The target is a cupin domain-containing protein from Acidobacteriota, possibly a single domain of it.

Target sequence: MDARAERPDCYTQIPEVYMITRRVLMQSATSLLFAQALRSQGAGGAKVVFQRDVPDLTLKNWSATAVEVSYAPGESSAAHRHPGITIAYVLEGEIRSKVGDEPERIYTAGQMFLETPGQLHAVSGNASTTRSAKLLAILLAEKGKQLTTPVQD

Starting minibinder: QPPESAAEIVIRHLRIIIQVFDPDINPERLEKFLEKARKKLREAEKKGKKIVTEFDFDELLEAQ

Co-folded model of the target and the binder:
């Protein structure tokens, strides 16, 4: 319920700091003190443009795989899951995406979204019927795991 | 400022990922790993293939 929607900055093309953090949500009071300290140190005018909590992982026996995914006008991928974490960064065009319980959204160049382990990626495709779209996916997974698992009935 | 290439986007996110999950990582080891990753990405780009490039974090952590 505490998803804050007061950050309209995700559409801005800026040199930016991304805040992907590993946090235990039960440490909210500690997080407040850190936020004040970070502000005092000055991120040098840096703007937070993306922030998501991720599960606790170690990198031992893991790999990252970078993939460029192109969608022709109107093209979509089937619903799927990933065994690990996926970072998607839109390179061009308009990508429609729905991950987990978050609302479906259209992403444009420079915007990104994240899939945590086992989340359902129910909608993934080109939002335009006239223009191509392209995204960069960085898939983190244990070595030997299938990177994309189709949805089973 | 000039647009960031797909390869530089990958490198930037690998750096973030590694620093999030191993915040005490040796900086020289991190930069060496990222430079190898850049080389892999550049070579895939030269081949004109849709890039599927894998980066093994055990190579980063081999001192464990």

All structures and binding effects here are computed predictions; none has been measured.

## Mutant 1

After V20R+E54Y, the binder likely binds tighter. On the first helix, V20 rested against target I20 and T21. The longer, charged arginine instead forms a salt bridge with target D56 and hydrogen bonds to the backbone of target F50 and V54, which plausibly explains the gain. On the binder's strand, Y54 keeps contact with target S63 but lacks the glutamate's hydrogen bond. The pose shifts, and neither mutation is tested alone. Both carry forward as the incumbent, the best design so far.

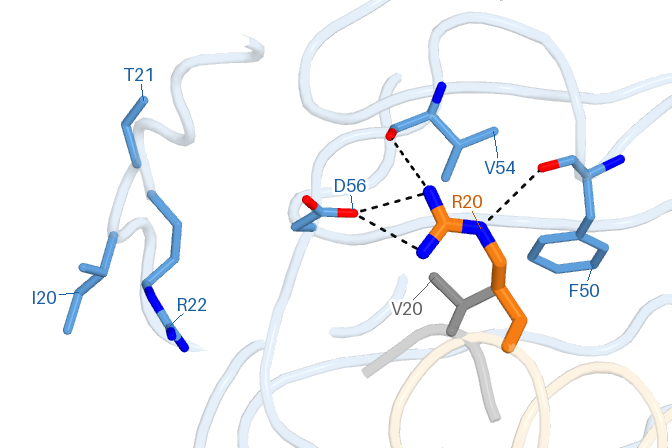
V20R, with the old side chain in gray, the new one in orange and target residues, including I20, T21, F50, V54 and D56, in blue. The close-ups each come from a single predicted structure, whose polar contacts are dashed; the text counts only contacts that most of the models share.

## Mutant 2

The predicted change in binding for I18L+V52R is a large decrease. No reliable complex emerges, so only the old contacts are known. Helix residue I18 lay against target L59, and strand residue V52 grazed target A66 and V67. Losing a strand-favoring valine or reshaping the helix contact could be responsible.

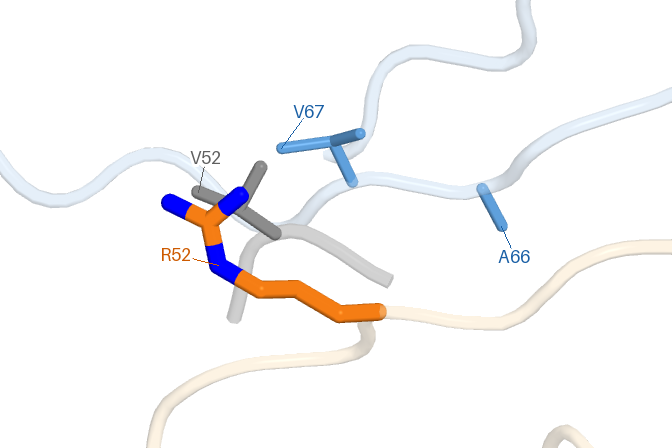
V52R beside target A66 and V67.

## Mutant 3

One would expect K50Q+F55E+F57Y+D58Y to bind far more weakly than the incumbent. The model cannot place it with confidence. Loop residue K50 touched target E68, F55 covered target A64, F57 sat among target L59, W62, S63, A64 and L140, and D58 formed a salt bridge with target K143. Adding polar groups to a largely hydrophobic patch while removing a charge pair is probably costly.

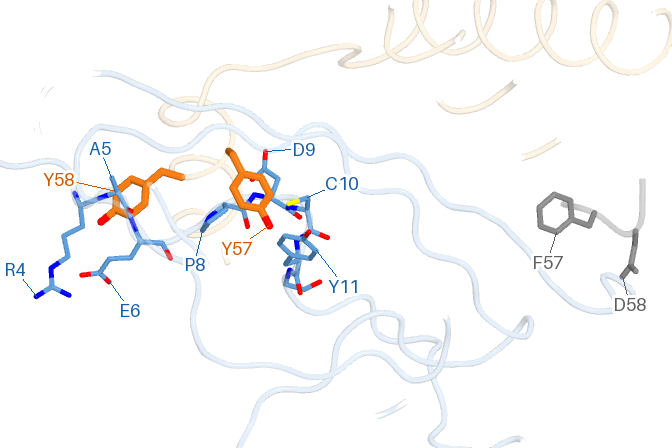
F57Y and D58Y laid onto the incumbent's pose, with target R4, E6, D9 and Y11 among the residues drawn.

## Mutant 4

With K50Y+Y54Q+F55L+L61W, the binder likely binds much more loosely. Y50 reaches target A66 and L136 as well as E68, Q54 hydrogen bonds to target S63, and W61 keeps the leucine's contacts with target L59 and K60. However, L55 retains only the backbone hydrogen bond to target A64, without the ring's packing. The pose shifts and binder I51 loses its hydrogen bonds to target E68. The new contacts apparently cannot offset this disturbed strand pairing.

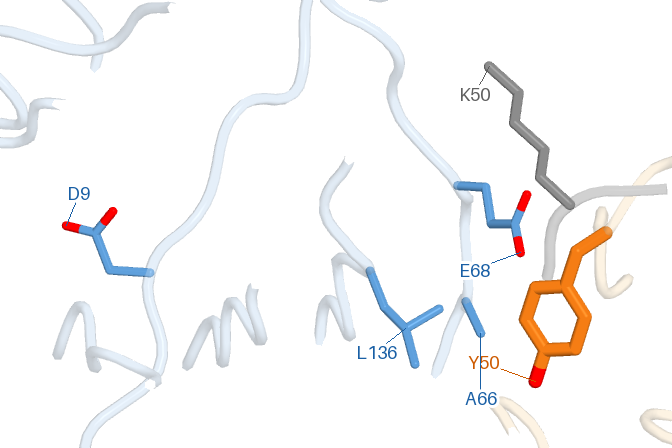
K50Y with target D9, A66, E68 and L136.

## Mutant 5

For I18Y+F21V, the computed effect is a large drop in binding. Near the end of the first helix, F21 spanned target F50, V54, L57 and L59. The smaller valine reaches target L57, T58 and L59 only, while Y18 skims the L59 that isoleucine sat against. The pose shifts, suggesting that this hydrophobic patch needs fuller coverage.

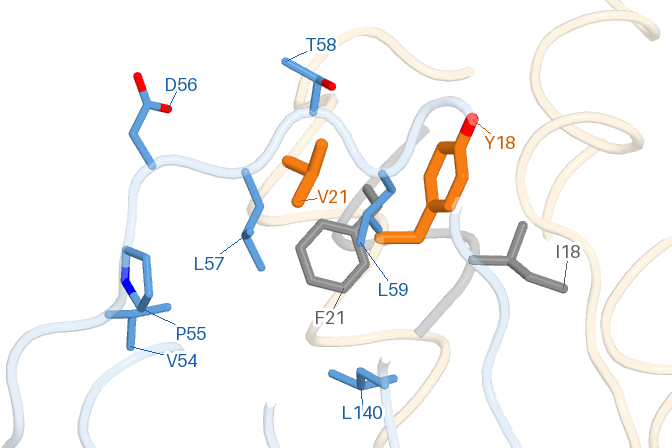
F21V and I18Y with target V54, L57, T58 and L59.

## Mutant 6

The I17V+F55A mutant should bind far more weakly than the incumbent. Its placement is uncertain. Helix residue I17 contacted target F50, I87 and L140, and F55 covered target A64. Both replacements remain nonpolar but are smaller, so lost packing is a reasonable explanation.

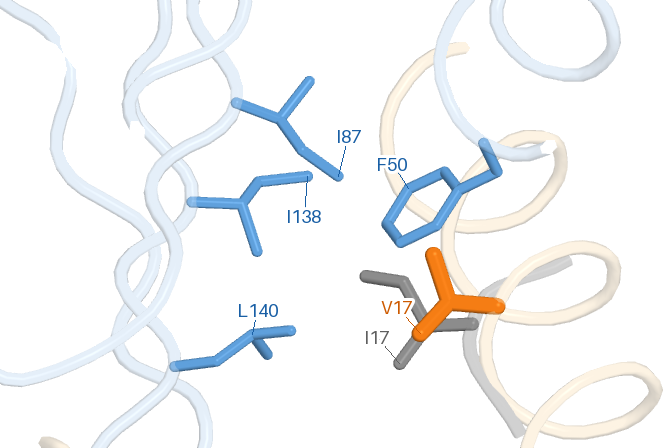
I17V laid onto the incumbent's pose, with target F50, I87, I138 and L140.

## Mutant 7

After H13R+L14E+K50L+V52L, binding is likely much looser. No dependable pose is found. H13 nestled against target A46, Y89, M112 and I138, and L14 lay just within reach of target A64. Charges on this helix face may be hard to bury against such nonpolar partners. The leucines replace residues near target E68, A66 and V67, and their share is unknown.

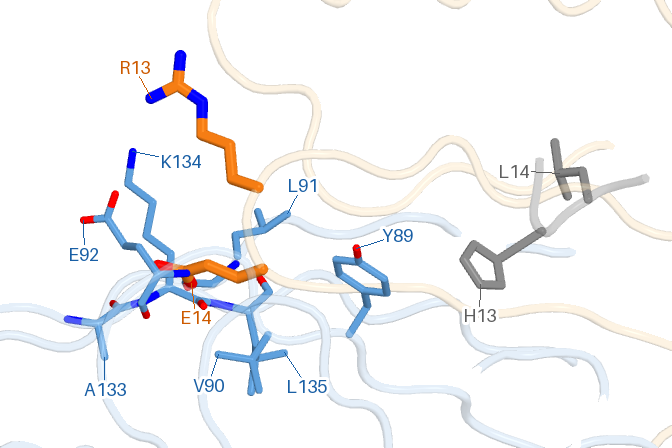
H13R and L14E laid onto the incumbent's pose, with target V69, Y89, L91 and E92 among the residues drawn.

## Mutant 8

The prediction for I51M+V52I is a decrease in binding. Just before the binder's strand, M51 keeps the backbone pairing with target E68 and leans against that residue, but loses the isoleucine's other hydrogen bond to it and its contact with target A66. I52 sits closer to target V67, while binder K50 leaves target E68. Branched isoleucine may hold this junction better than flexible methionine.

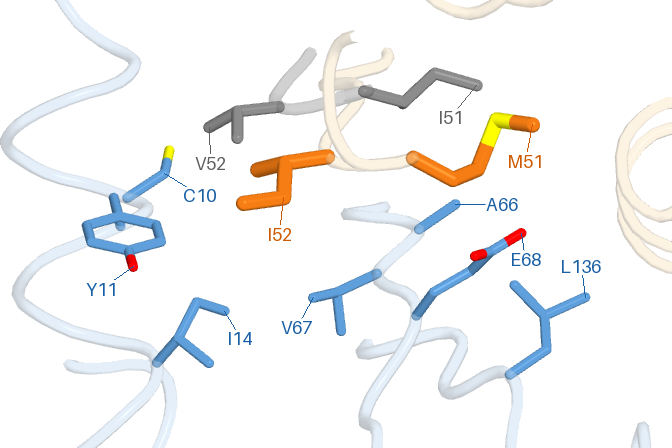
I51M and V52I with target A66, V67, E68 and L136.

## Mutant 9

One would expect I9V+R12Y+F57N+D58L to hold the target far more weakly than the incumbent does. The binding arrangement is unresolved. On the first helix, I9 met target Y89 and L136, and R12 brushed target Y89. Valine shortens the former, asparagine removes the F57 ring from its hydrophobic site, and leucine cannot replace the D58 salt bridge to target K143. Any of these could contribute.

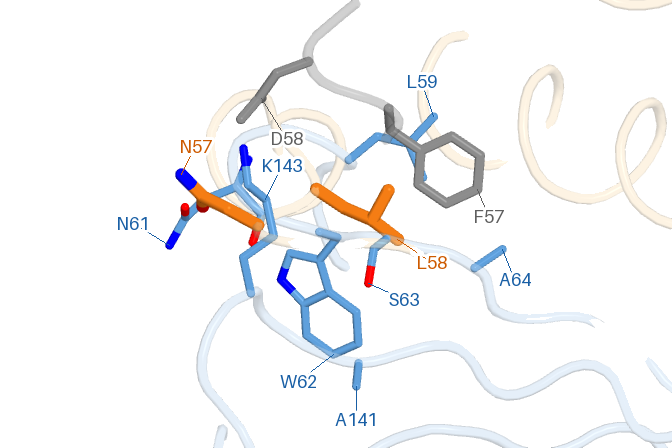
F57N and D58L laid onto the incumbent's pose, with target L59, N61, W62 and K143.

## Mutant 10

With L14Y+I18F+T53Y+F57V, the binder likely binds much more loosely. Y14 gains packing against target A64, I138 and L140 and hydrogen bonds to the backbone of target T65 and L139. F18 still meets target L59, and Y53 keeps the backbone pairing with target A66. But V57 falls short of target A64 and L140, and the shifted pose loosens binder K50 and I51. Extra contacts on the helix do not seem to compensate.

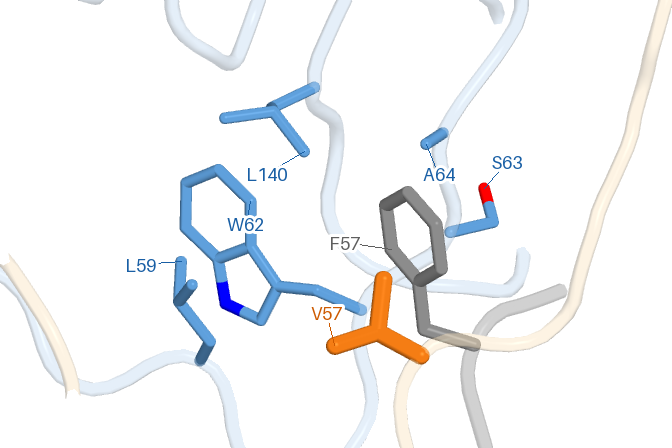
F57V with target L59, W62, S63, A64 and L140.

## Mutant 11

The modelled change for R20Q+D22Y+Y54F+F57V is a steep decrease in binding. Neutral Q20 loses the salt bridge to target D56 and the arginine's backbone hydrogen bonds, while V57 keeps only target L59 and W62. Loop residue Y22 engages target L59, and F54 moves from target S63 to A64 and A66, hinting that the strand has slipped. The losses at positions 20 and 57 plausibly dominate.

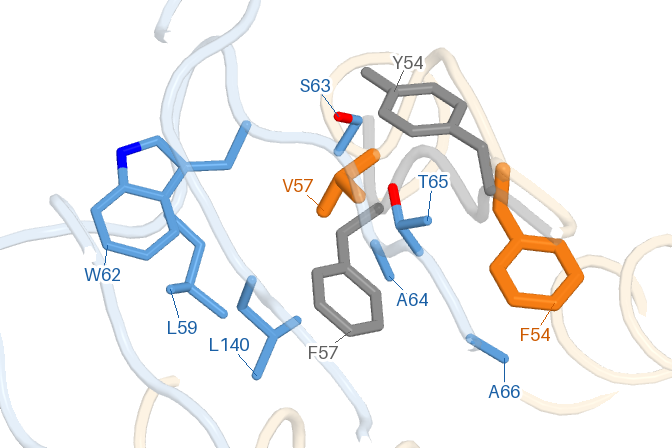
F57V and Y54F with target L59, W62, A64, A66 and L140.

## Mutant 12

Compared with the incumbent, I51A+L60A is expected to bind more weakly. A51 has no lasting target contact, whereas isoleucine touched target A66 and hydrogen bonded to E68. Even the backbone pairing goes as the pose shifts, so the side chain may help position the main chain. Position 60, in the last helix, stays off the target, though it could matter to the binder's fold.

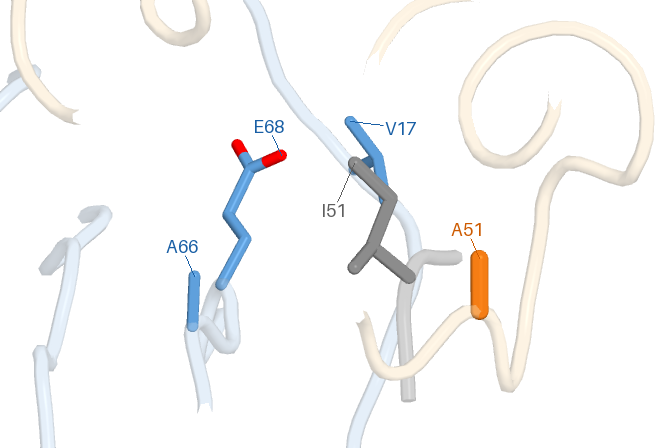
I51A with target V17, A66 and E68.

## Mutant 13

After R12I+F57W, the binder likely binds far more loosely. I12 gives up only a faint contact with target Y89. W57 keeps target L59 and W62 but, despite its larger ring, loses S63, A64 and L140 in a shifted pose. Since the valine mutants also fared poorly, this site appears to select for shape as well as hydrophobicity.

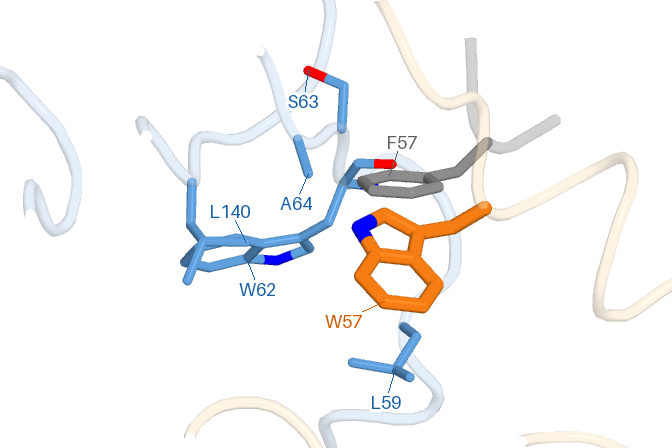
F57W with target L59, W62, S63, A64 and L140.

## Mutant 14

For R12Y+D22A+D56E+F57Y, the predicted effect is a large loss of binding. No trustworthy pose results. R12 and D22 had only marginal contacts, with target Y89 and L59. Glutamate keeps the charge of binder D56 but may misalign its salt bridge to target K143, and Y57 again brings a hydroxyl to a mostly nonpolar site. Even these conservative swaps may be too much.

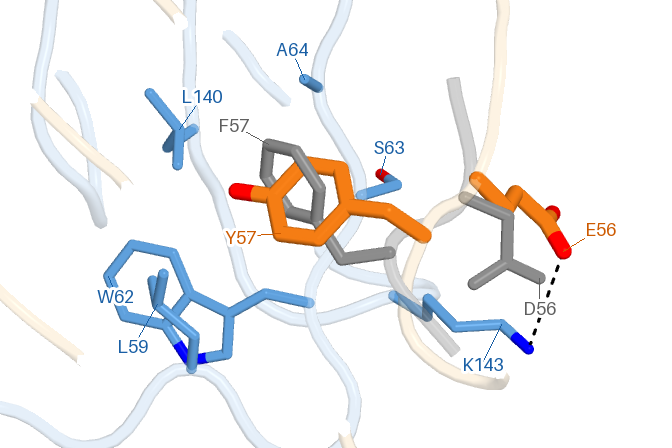
F57Y and D56E with target L59, W62, A64, L140 and K143.

## Mutant 15

One would expect K50R+F57Q to bind much more weakly than the incumbent. R50 only grazes target E68. Q57 stays with target W62 and adds a hydrogen bond to the backbone of N61, but abandons L59, S63, A64 and L140. The pose shifts, taking binder H13 off target Y89 and binder F21 off target V54. A polar bond seems a poor substitute for the buried ring.

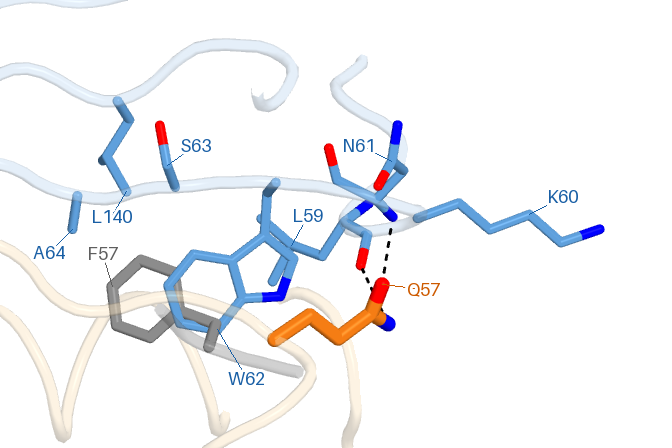
F57Q with target L59, N61, W62, A64 and L140.

## Mutant 16

With F21Y+T53R, binding is likely far looser. The model settles on no convincing complex. Tyrosine adds a hydroxyl where F21 met target F50, V54, L57 and L59, which could be costly to bury. T53 paired with target A66 through its backbone; arginine could do so too, but favors strands less than threonine does.

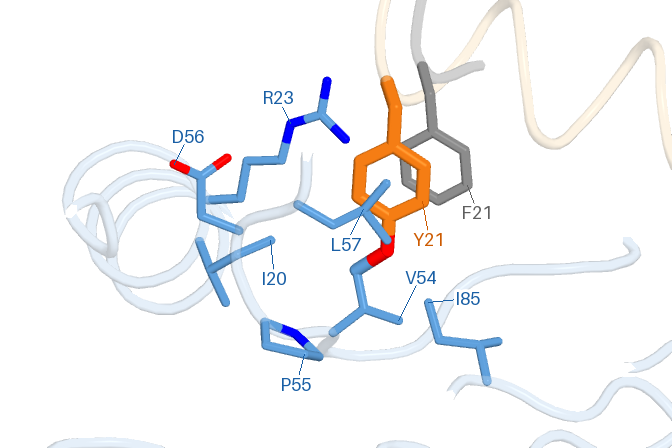
F21Y with target V54, P55, D56, L57 and I85.

## Mutant 17

The predicted change in binding for P27N+K50P+E62N+A63G is an increase. Position 27, in the second helix, and positions 62 and 63, near the C-terminus, have no persistent target contact before or after. P50 touches target E68 more lightly than lysine did, and binder R20 gains a contact with target S31. The contacts do not really explain the gain, though proline might stiffen the loop leading into the strand. All four mutations carry forward in the new incumbent.

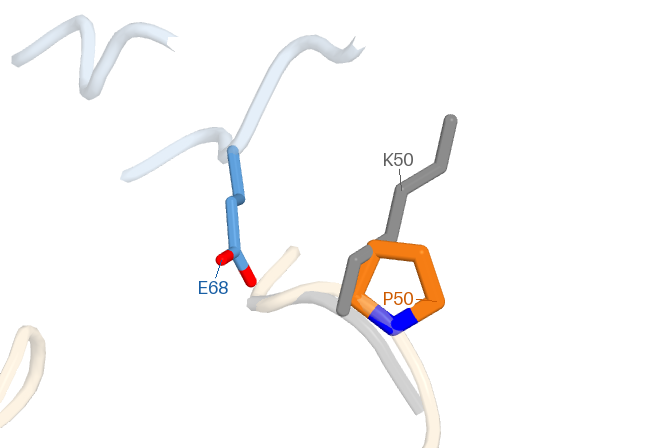
K50P beside target E68, with the old binder laid onto the new pose.

## Mutant 18

The I9M+H13W+P50Y+V52L mutant should bind far more weakly than the incumbent. Its pose cannot be assigned reliably. I9 lay against target Y89 and L136, and H13 fitted among target F34, Y89, M112 and I138, where tryptophan may be too bulky. P50 and V52 scarcely reached target E68 and A66, so replacing them might act through the shape of the loop and strand.

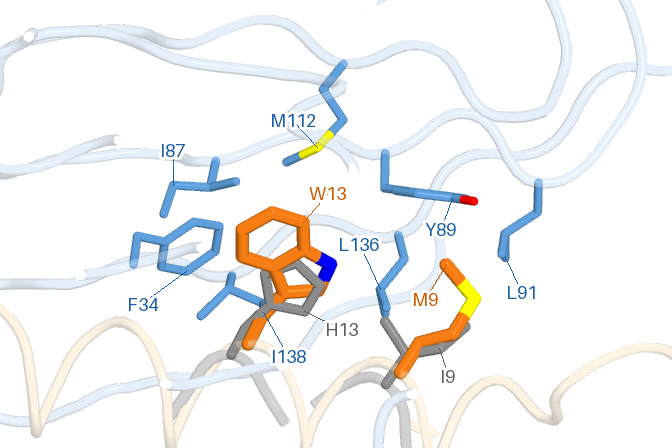
H13W and I9M with target F34, Y89, M112, L136 and I138.

## Mutant 19

After F21Q+F55E, the binder likely binds much more loosely. No credible placement emerges. F21 covered target L32, V54, L57 and L59, and F55 covered target A64. Polar and charged side chains probably serve these nonpolar surfaces poorly, in line with the earlier losses at both positions.

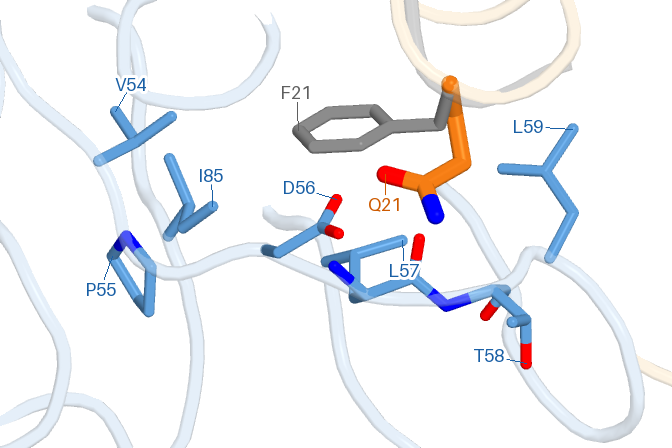
F21Q laid onto the incumbent's pose, with target V54, L57, L59 and I85.

## The best design and what the target wants

The best design is mutant 17, which carries V20R+P27N+K50P+E54Y+E62N+A63G relative to the start. It is predicted to bind more tightly than the starting binder, with a confidently modelled interface.

Final sequence: QPPESAAEIVIRHLRIIIQRFDPDINNERLEKFLEKARKKLREAEKKGKPIVTYFDFDELLNGQ

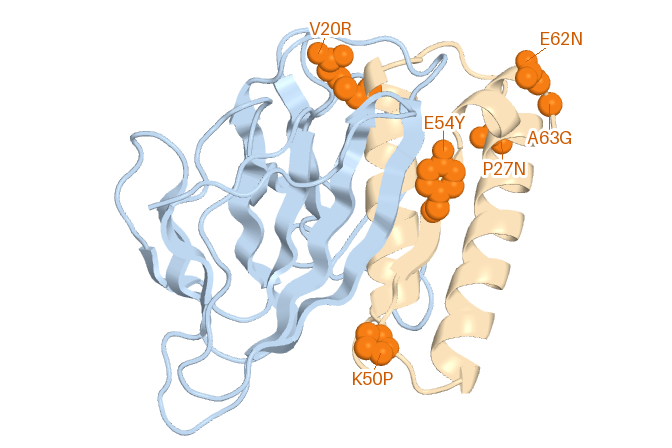
The final complex, with the target in pale blue, the binder in pale orange and the side chains changed from the start as orange spheres.

The predictions favor a largely hydrophobic helix beside a strand that pairs with the target's own. On the helix, binder I9, V10, I17 and I18 supply aliphatic packing against target Y89, L136, A66, I87, L140 and L59, while the compact ring of H13 fits among target F34, Y89, M112 and I138. Binder I51, T53, F55 and F57 pair through their backbones with target E68, A66, A64 and W62, and position 51 appears to prefer isoleucine.

Phenylalanine is favored at binder positions 21, 55 and 57, covering the target's V54, L57 and L59 patch, A64, and the site between L59, W62 and L140, respectively. Every mutant replacing one of them has much weaker predicted binding, although each also carries other mutations.

Charges look best placed at the edges, with binder R20 facing target D56, and binder D56 and D58 facing target K143. The predictions argue against shrinking or enlarging the central side chains, burying polar groups among them, or accepting new contacts at the price of the strand pairing.